Stepwise redesign of a nanobody against FliS

The target is the flagellar protein FliS from Leptolinea, and the sequence used may be one domain of it.

Target, FliS: MYNQGQVYRKQEVQTATPLHLVIMAYDLAIRSCDQKDMVTALKAVSALRDALDYNYAEIAMNLLALYNWCLDCIRKQEYKQARQTLAELREAWVTIENQMNAPKAHPASTGVSMAVRTA

Starting nanobody, numbered sequentially along the chain: QVQLVESGGGLVQAGGSLRLSCAASRRISRSYDVAWFRQAPGKEREFVAKIVGVNGRTTYGDSVKGRFTISRDNAEYLVYLQMDSLKPEDTAVYYCAANSFLFGSTEPEYYQYWGQGTQVTVSS

This is the structural model for those sequences.
Amino acid sequence: MYNQGQVYRKQEVQTATPLHLVIMAYDLAIRSCDQKDMVTALKAVSALRDALDYNYAEIAMNLLALYNWCLDCIRKQEYKQARQTLAELREAWVTIENQMNAPKAHPASTGVSMAVRTA
Amino acid sequence: QVQLVESGGGLVQAGGSLRLSCAASRRISRSYDVAWFRQAPGKEREFVAKIVGVNGRTTYGDSVKGRFTISRDNAEYLVYLQMDSLKPEDTAVYYCAANSFLFGSTEPEYYQYWGQGTQVTVSS
Repeated sequence: MYNQGQVYRKQEVQTATPLHLVIMAYDLAIRSCDQKDMVTALKAVSALRDALDYNYAEIAMNLLALYNWCLDCIRKQEYKQARQTLAELREAWVTIENQMNAPKAHPASTGVSMAVRTA
Repeated sequence: QVQLVESGGGLVQAGGSLRLSCAASRRISRSYDVAWFRQAPGKEREFVAKIVGVNGRTTYGDSVKGRFTISRDNAEYLVYLQMDSLKPEDTAVYYCAANSFLFGSTEPEYYQYWGQGTQVTVSS
């Protein structure tokens, strides 16, 4: 049985979650790598890097290193390697997003979602 | 998907050394951390060591610091655990595990991929 609050929340103005915005940026980066569009791929990965929240230093530093490595791969036109890493990270973020939207949140999603600056 | 297979276990006398290997079915991506866990009879699975895929940084459990060294090969198919100054308390089944660094933890429940385990027995 649905309560009135649940029905009301379904009618609220839809806004993308901060994590969903990060996933969309991954999608742009992956598509640009598939199209071998260096300019767009570099912009998308740079935007991911520039959005990092260093208040969560361990995760942010690891993401920084991975994004810098992906940027180097893209500059060398080694799109397959960058794409693989980006796709793996995207899949992990999608898993975290699904857990955050479920009735019972997974403990790990709390720590990871705080590593990326979210509005 | 990555499949992990441990090898190098066996019987060794106290004070001895042993090197475990974890072979991956494909190159281990830089986005994955690889860890060793161990489980002695009647005990919970214990974190031993982790190597961070992105930068090679290592982390060790308190009981093995200074005695064990985790490393990986340049081709990124193999992860090693060098075990020196072995003690009877190190007797356990040793497991190799891997997980995306985004779930970074020393807790076993966060690891997605596991090997079958290899027995290490340290005699007095």

Every structure and outcome below was computed by a structure prediction model, and none has been tested at the bench.

Step 1. The first substitutions were p.Arg26Ile/p.Arg57Gln, one in the binder's first binding loop (CDR1) and one in its second (CDR2). The pair was predicted to be neutral, so the starting design remained the best design so far. Arg26 had formed a salt bridge with the target's Glu88, and Arg57 another with the target's Glu58. Neither Ile26 nor Gln57 kept a steady contact with the target. Ile has no charge and Gln is polar but neutral, so neither could replace a salt bridge. Since losing both cost nothing overall, these two charge pairs probably contributed little to the predicted binding, although a loss from one change could have been hidden by a gain from the other.

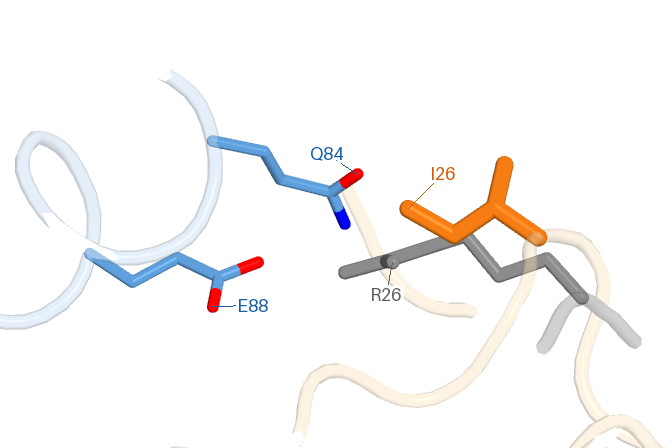
Close-up of p.Arg26Ile near target residues Gln84 and Glu88, with the old side chain in gray, the new one in orange and the target in blue. The close-ups each come from a single predicted structure, whose polar contacts are dashed; the text goes by what most predictions agree on, which may be fewer bonds.

Step 2. Next came p.Phe101Met/p.Phe103Tyr in the third binding loop, CDR3. This pair was predicted to be strongly beneficial and became the best design so far. Met101 rested against the same target residues as Phe101 had: Asn62, Leu63, Leu66 and Leu89. At position 103, Phe had packed against Ala92, Thr95 and Ile96, whereas Tyr made only slight contact with Thr95 and Val112 of the target. A flexible, greasy Met suits a mostly greasy pocket, which may be part of the reason, but the contacts do not account for so large a gain, and the two changes were not separated.

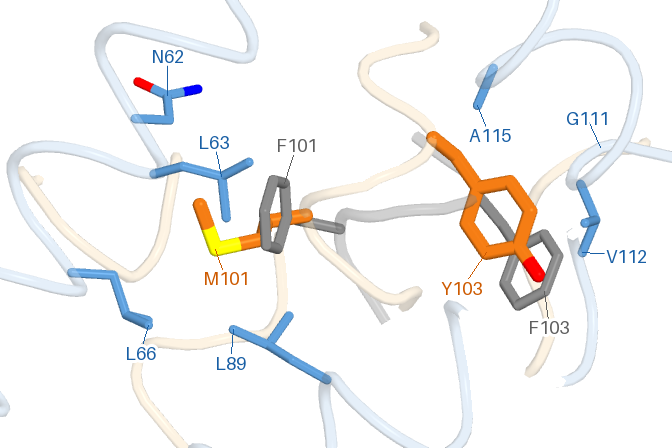
Close-up of p.Phe101Met/p.Phe103Tyr with target residues including Asn62, Leu63, Leu66, Leu89 and Val112.

Step 3. The substitutions p.Ser31Asn/p.Ser100Asn, in CDR1 and CDR3, were expected to hurt badly, and the best design so far was kept. Ser31 had hydrogen-bonded to the target's Glu88 and packed on Leu89. Asn31 kept both contacts and added a hydrogen bond to the backbone of Thr85. Asn100 packed on Ala92, where Ser100 had made only slight contact with Leu89 and Ala92. On paper the interface had gained contacts, so they do not explain the result. One possibility is that the larger Asn side chains were harder to fit where small Ser had sat.

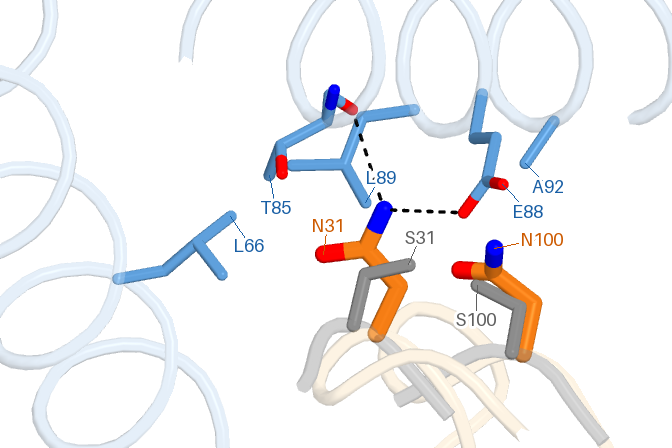
Close-up of p.Ser31Asn/p.Ser100Asn with target residues Leu66, Thr85, Glu88, Leu89 and Ala92.

Step 4. Two CDR3 positions changed together in p.Leu102Tyr/p.Tyr110Trp. The outcome was predicted to be strongly deleterious, and the pair was dropped. Leu102 had been buried among the target's Leu63, Leu89, Ala92, Trp93 and Ile96, while Tyr110 had only brushed Ala108. With the substitutions in place, the model no longer placed the binder reliably, so no new contacts can be read. A bulky ring with a polar hydroxyl may be a poor match for the greasy pocket that held Leu102, though the larger Trp110 could also have contributed.

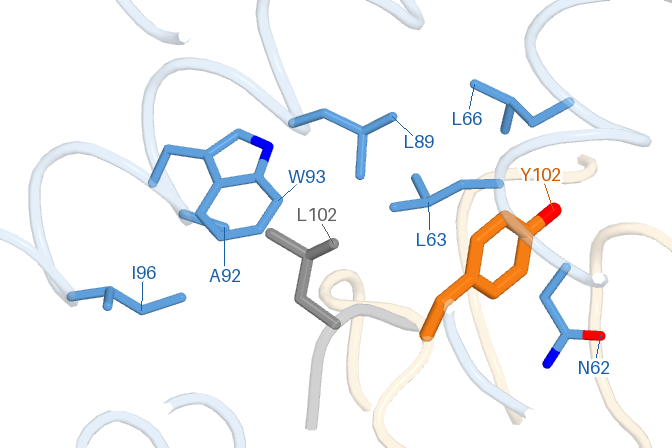
Close-up of p.Leu102Tyr, laid onto the earlier design's pose, with target residues including Leu63, Leu89, Ala92, Trp93 and Ile96.

Step 5. For p.Ser31Ile/p.Val52Tyr, in CDR1 and CDR2, the prediction was deleterious, and the best design so far did not change. Ile31 lost the hydrogen bond that Ser31 had made to the target's Glu88, and packed instead on Leu66, Glu88 and Leu89. Val52 had scarcely met Asn62, whereas Tyr52 hydrogen-bonded to Glu58 and packed on it. Elsewhere, the binder's Asn55 lost its hydrogen bond to Asn62. Greasy Ile cannot satisfy the charged Glu88 as Ser can, which may have outweighed the new contacts, but the effects of the two changes cannot be told apart.

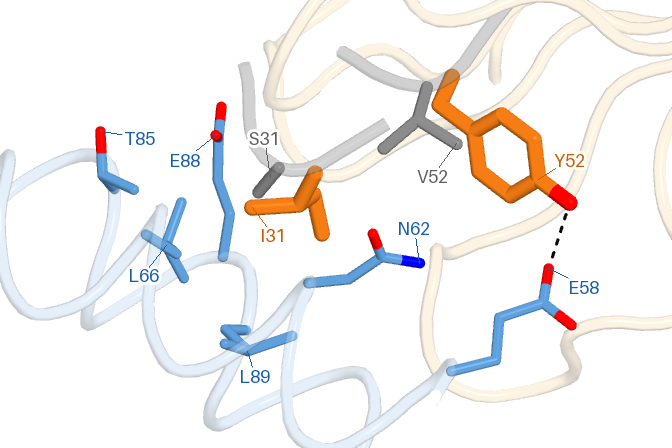
Close-up of p.Ser31Ile/p.Val52Tyr with target residues including Glu58, Asn62, Leu66, Glu88 and Leu89.

Step 6. Position 102 was changed again, together with its neighbor, in p.Leu102Phe/p.Tyr103Glu. This was expected to hurt severely, and it was not carried forward. Leu102 had filled the pocket formed by Leu63, Leu89, Ala92, Trp93 and Ile96, and Tyr103 had lightly touched Thr95 and Val112. Again the model could not settle on a dependable placement. Phe is as greasy as Leu but bulkier, so size may have been a problem at 102. Glu brought a negative charge to a largely nonpolar spot, and either change could be responsible.

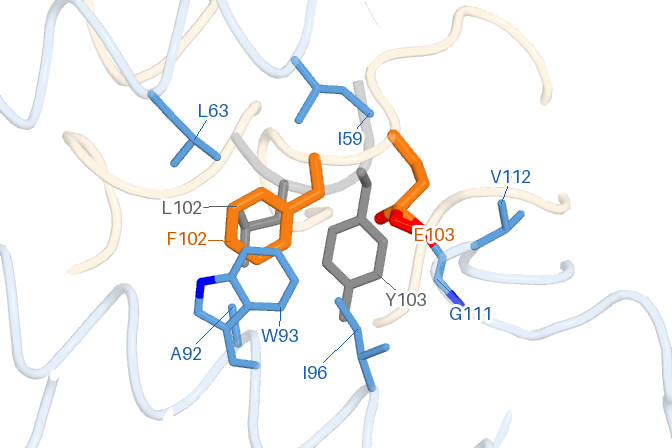
Close-up of p.Leu102Phe/p.Tyr103Glu with target residues including Leu63, Ala92, Trp93, Ile96 and Val112.

Step 7. Still in CDR3, p.Gly104Thr/p.Gln112Lys was predicted to be beneficial, and the design carrying both became the best design so far. Gly104 had no steady contact with the target. Thr104 formed a hydrogen bond between its own backbone and that of the target's Gly111, so the new side chain did not make that bond itself. Position 112 of the binder lacked a steady target contact both before and after. The added backbone bond may account for some of the gain, but the contribution of Lys112 remains unknown.

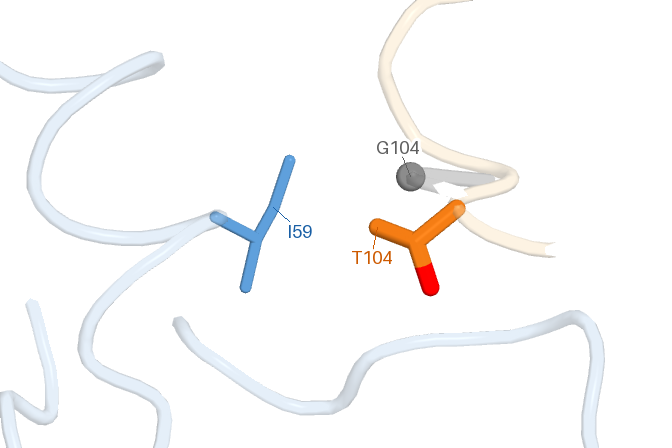
Close-up of p.Gly104Thr with target residue Ile59.

Step 8. The substitutions p.Arg30Glu/p.Ser100Asp placed an acidic residue in CDR1 and another in CDR3. They were predicted to be strongly deleterious, and the previous design stood. Arg30 had packed on the target's Trp69, and Ser100 had lightly touched Leu89 and Ala92. No trustworthy placement came back for the variant. This face of the target carries Glu58 and Glu88, so two new negative charges on the binder would be expected to meet repulsion, though which of them mattered more is unknown.

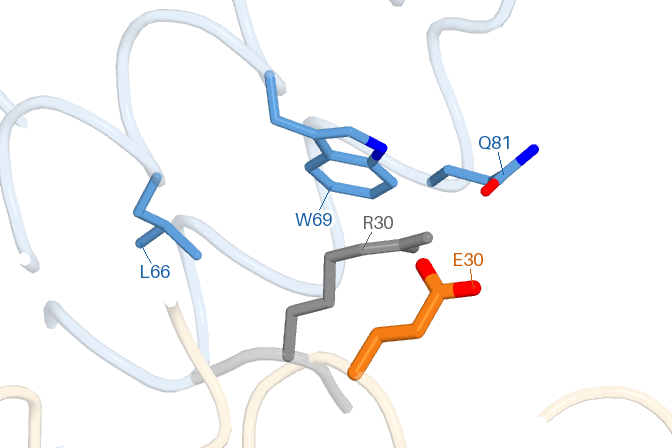
Close-up of p.Arg30Glu, laid onto the earlier design's pose, with target residues Leu66, Trp69 and Gln81.

Step 9. With p.Val54Gly/p.Tyr103Met, CDR2 and CDR3 changed at once. A large loss was predicted, and neither substitution was kept. Val54 had packed on the target's Asn62, Ala65 and Leu66; Gly54, having no side chain to bury, made only slight contact with them. In the best design so far, Tyr103 packed on Ile96 and Val112 and hydrogen-bonded to Gln99. Met103 packed on Thr95 and Ile96 but had no hydroxyl to keep the bond to Gln99. The binder's Tyr110 also lost its packing on Gly111. Lost burial and lost polar contact are both plausible causes.

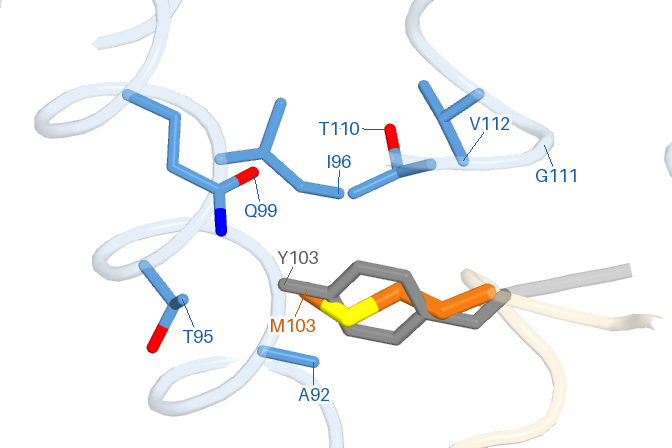
Close-up of p.Tyr103Met with target residues including Thr95, Ile96, Gln99 and Val112.

Step 10. Two neighboring CDR2 residues were replaced in p.Val54Ile/p.Asn55Val. The pair was expected to hurt, so the best design so far was retained. Val54 had packed on Asn62, Ala65 and Leu66, while Ile54 packed on Trp69 instead. Asn55 had hydrogen-bonded to the target's Asn62, and Val55 merely packed on Asn62 and Ala65. There were gains nearby: Lys50 formed a salt bridge with Glu58, Val52 packed on Asn62, and Thr104 packed on Glu58. Tyr32, however, left Glu88. Losing the polar match between Asn55 and Asn62 may have counted against the variant, but its shifted contacts give no clear verdict.

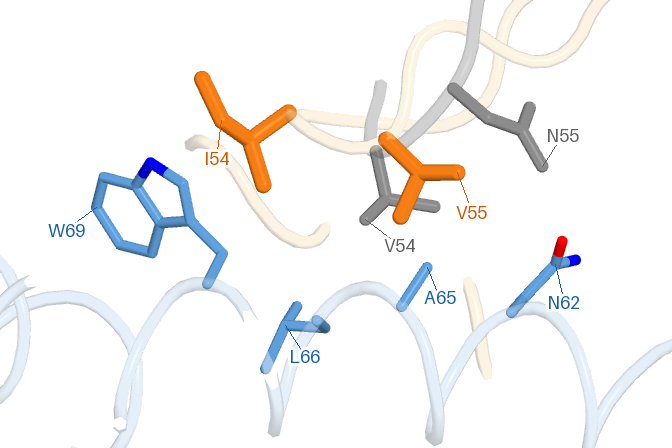
Close-up of p.Val54Ile/p.Asn55Val with target residues Asn62, Ala65, Leu66 and Trp69.

Step 11. CDR3 was revisited with p.Leu102Met/p.Tyr103Leu, which was predicted to be deleterious and was set aside. Met102 reached every target residue that Leu102 had packed on: Leu63, Leu89, Ala92, Trp93 and Ile96. Leu103 gained packing on Ala92 and Thr95 and kept Ile96, but lost Val112 and the hydrogen bond to Gln99. Met101 also lost its packing on Leu89, and Tyr110 its packing on Gly111. Leu cannot form the hydrogen bond that Tyr made, which is one likely contributor.

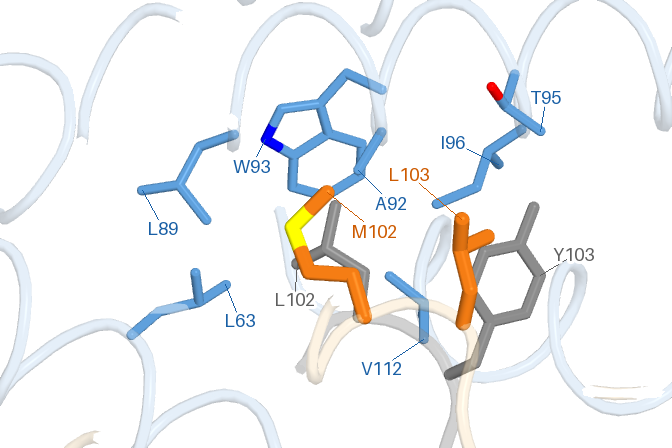
Close-up of p.Leu102Met/p.Tyr103Leu with target residues including Leu63, Leu89, Trp93, Thr95 and Ile96.

Step 12. The same Leu at 103 was paired with a CDR1 change in p.Ser31Asn/p.Tyr103Leu. The prediction was strongly deleterious, and the best design so far held its place. Asn31 still packed on Leu89 but lost the hydrogen bond to the target's Glu88. Leu103 once more exchanged the bond to Gln99 and the contact with Val112 for packing on Ala92, Thr95 and Ile96. The whole binder also shifted on the target, and Met101 and Tyr110 lost the same contacts as in the previous step. Two polar contacts disappeared together, which may explain part of the loss.

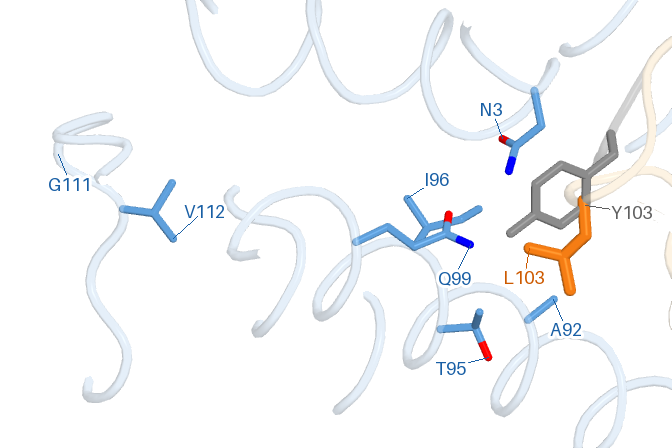
Close-up of p.Tyr103Leu with target residues including Ala92, Thr95, Ile96, Gln99 and Val112.

Step 13. Next, p.Arg30Phe/p.Thr104Tyr put aromatic residues in CDR1 and CDR3. It was expected to hurt, and was not carried forward. Phe30 packed on Trp69 just as Arg30 had. Tyr104 packed on Ile59 but gave up the backbone hydrogen bond with Gly111. Tyr110 gained a hydrogen bond to the backbone of the target's Pro107 and packing on Ala108. The lost backbone bond and the missing positive charge at 30 are both candidate reasons, and neither was isolated.

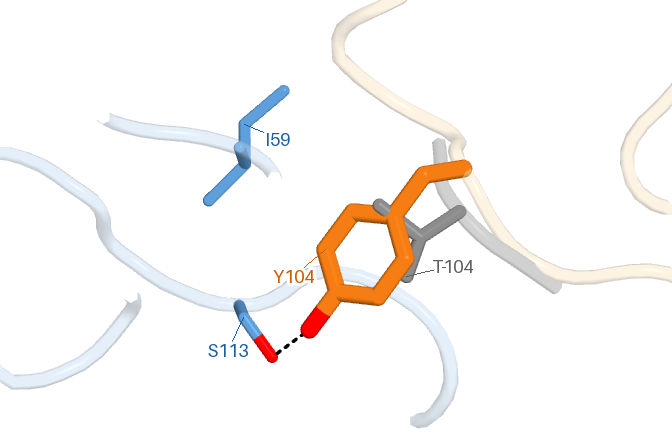
Close-up of p.Thr104Tyr with target residues Ile59 and Ser113.

Step 14. In p.Arg30His/p.Arg57Phe, two Arg residues were replaced, one in CDR1 and one in CDR2. The pair was predicted to be deleterious, leaving the best design so far in place. His30 still packed on Trp69. Arg57 had both packed on and formed a salt bridge with the target's Glu58, and Phe57 made no steady contact. Phe cannot pair with an acidic residue, and His is less reliably charged than Arg, so weaker charge matching is a reasonable inference.

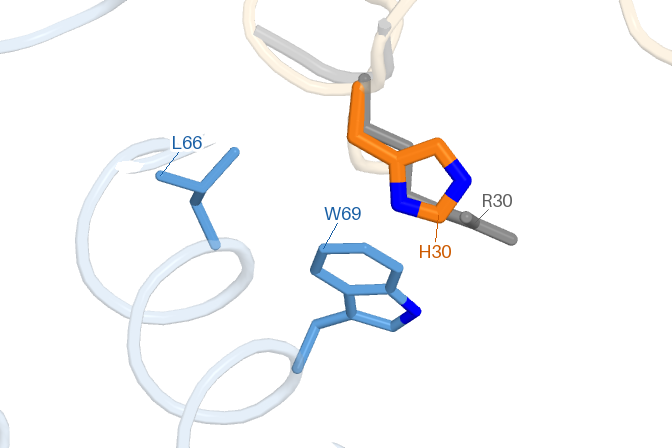
Close-up of p.Arg30His with target residues Leu66 and Trp69.

Step 15. Both changes in p.Arg26Lys/p.Arg30Asp lay in CDR1. They were predicted to be deleterious, and the design was rejected. Arg26 no longer had a steady target contact in the best design so far, and Lys26 had none either. Arg30 had packed on Trp69, but the shorter Asp30 only grazed Leu66. Tyr110 also lost its packing on Gly111. Replacing a positive charge with a negative one beside an acidic surface probably did much of the harm, though Lys26 was not tested alone.

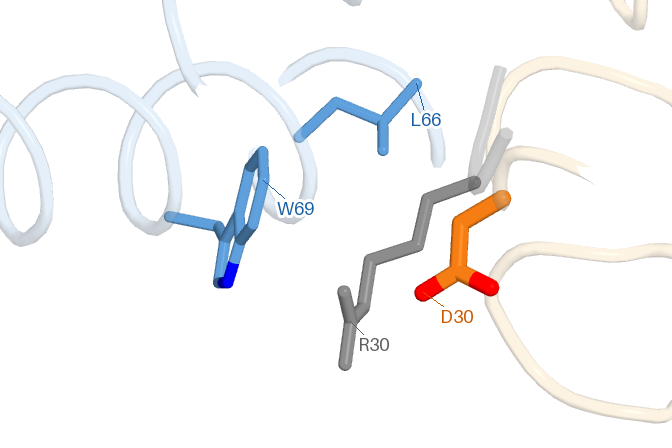
Close-up of p.Arg30Asp with target residues Leu66 and Trp69.

Step 16. Two CDR2 glycines were replaced in p.Gly53Ile/p.Gly56Asp. This was predicted to be beneficial, and the variant became the best design so far. Neither position had a steady target contact before or after. Around them, Lys50 formed a salt bridge with Glu58, Val52 packed on Asn62, and Asn55 packed on Ala65, while Tyr32 lost Glu88 and Val54 lost Asn62. Gly is unusually flexible, so replacing it may have steadied the loop and helped its neighbors. That is an inference, and it does not show which substitution mattered.

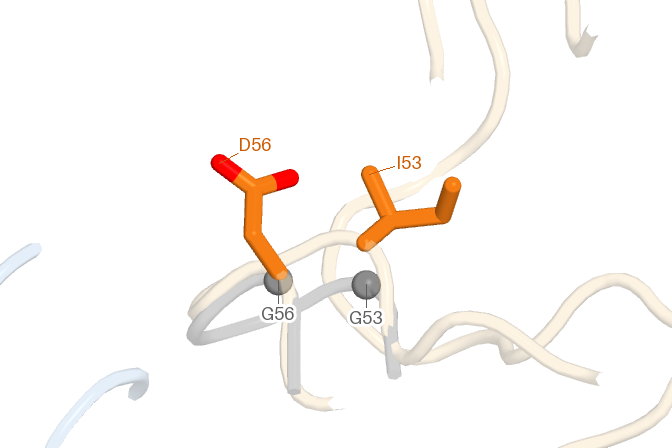
Close-up of p.Gly53Ile/p.Gly56Asp, with the old binder laid onto the new pose and no target residue close enough to be drawn.

Step 17. Polar residues entered CDR3 in p.Leu102Thr/p.Tyr103Gln, which was predicted to be deleterious and was not kept. Leu102 had packed on Ile59, Leu63, Leu89, Ala92, Trp93 and Ile96, whereas Thr102 reached only Ala92 and Trp93. Gln103 still packed on Ile96 but lost Tyr103's hydrogen bond to Gln99. A smaller, more polar side chain fills a greasy pocket less well, a likely reason for at least part of the loss.

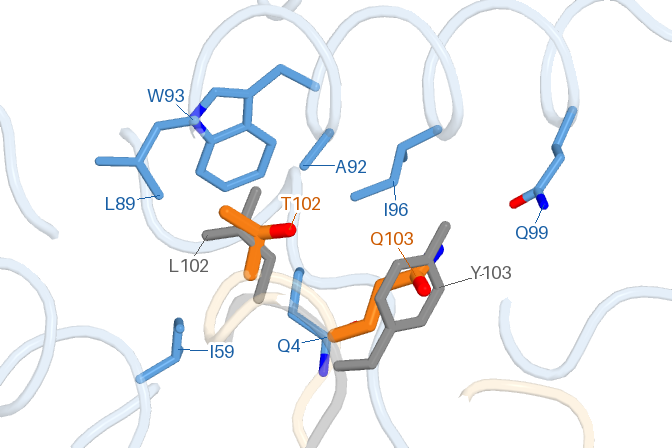
Close-up of p.Leu102Thr/p.Tyr103Gln with target residues including Ile59, Leu89, Trp93, Ile96 and Gln99.

The overall best was the design from step 16, predicted to be far better than the start. It carries p.Gly53Ile/p.Gly56Asp/p.Phe101Met/p.Phe103Tyr/p.Gly104Thr/p.Gln112Lys.

Final nanobody: QVQLVESGGGLVQAGGSLRLSCAASRRISRSYDVAWFRQAPGKEREFVAKIVIVNDRTTYGDSVKGRFTISRDNAEYLVYLQMDSLKPEDTAVYYCAANSMLYTSTEPEYYKYWGQGTQVTVSS

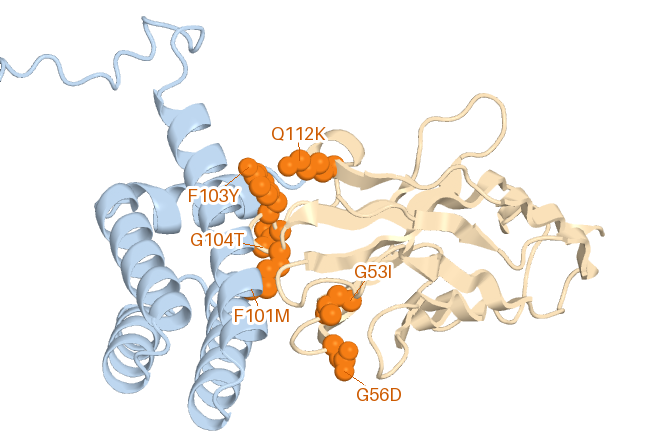
The whole final complex, with the target in pale blue, the binder in pale orange and the side chains that differ from the start as orange spheres.

What this target wants from a binder, as far as the predictions go, is a greasy CDR3 tip with polar and positively charged residues around it. Leu102 is central, buried against Ile59, Leu63, Leu89, Ala92, Trp93 and Ile96 of the target. Tyr, Phe, Met and Thr were all disfavored there, though each was tested with a partner. Met101 suits the neighboring patch of Asn62, Leu63 and Leu66. At 103, the predictions favor Tyr, which packs on Ile96 and hydrogen-bonds to Gln99; Glu, Met, Leu and Gln all appeared in losing pairs.

In CDR1, Ser31 is favored for its hydrogen bond to Glu88, and both Asn and Ile came with losses. Arg30 is favored beside Trp69. Phe and His kept that contact yet still appeared in worse designs, so packing alone does not seem to be enough, and acidic residues look especially unwise near the target's own Glu residues.

In CDR2, Val54 offers a modest greasy side chain, Asn55 a polar partner for Asn62, and Lys50 a positive charge for Glu58. Arg57 is less clear: Gln was tolerated in a neutral pair, while Phe was part of a worse one. Thr at 104 was favored over Gly in one pair, and Tyr there was part of a losing one. The gain from Ile53 and Asp56 suggests that residues outside the contact surface also deserve attention. Because every step changed two positions, these are preferences to test singly, not settled rules.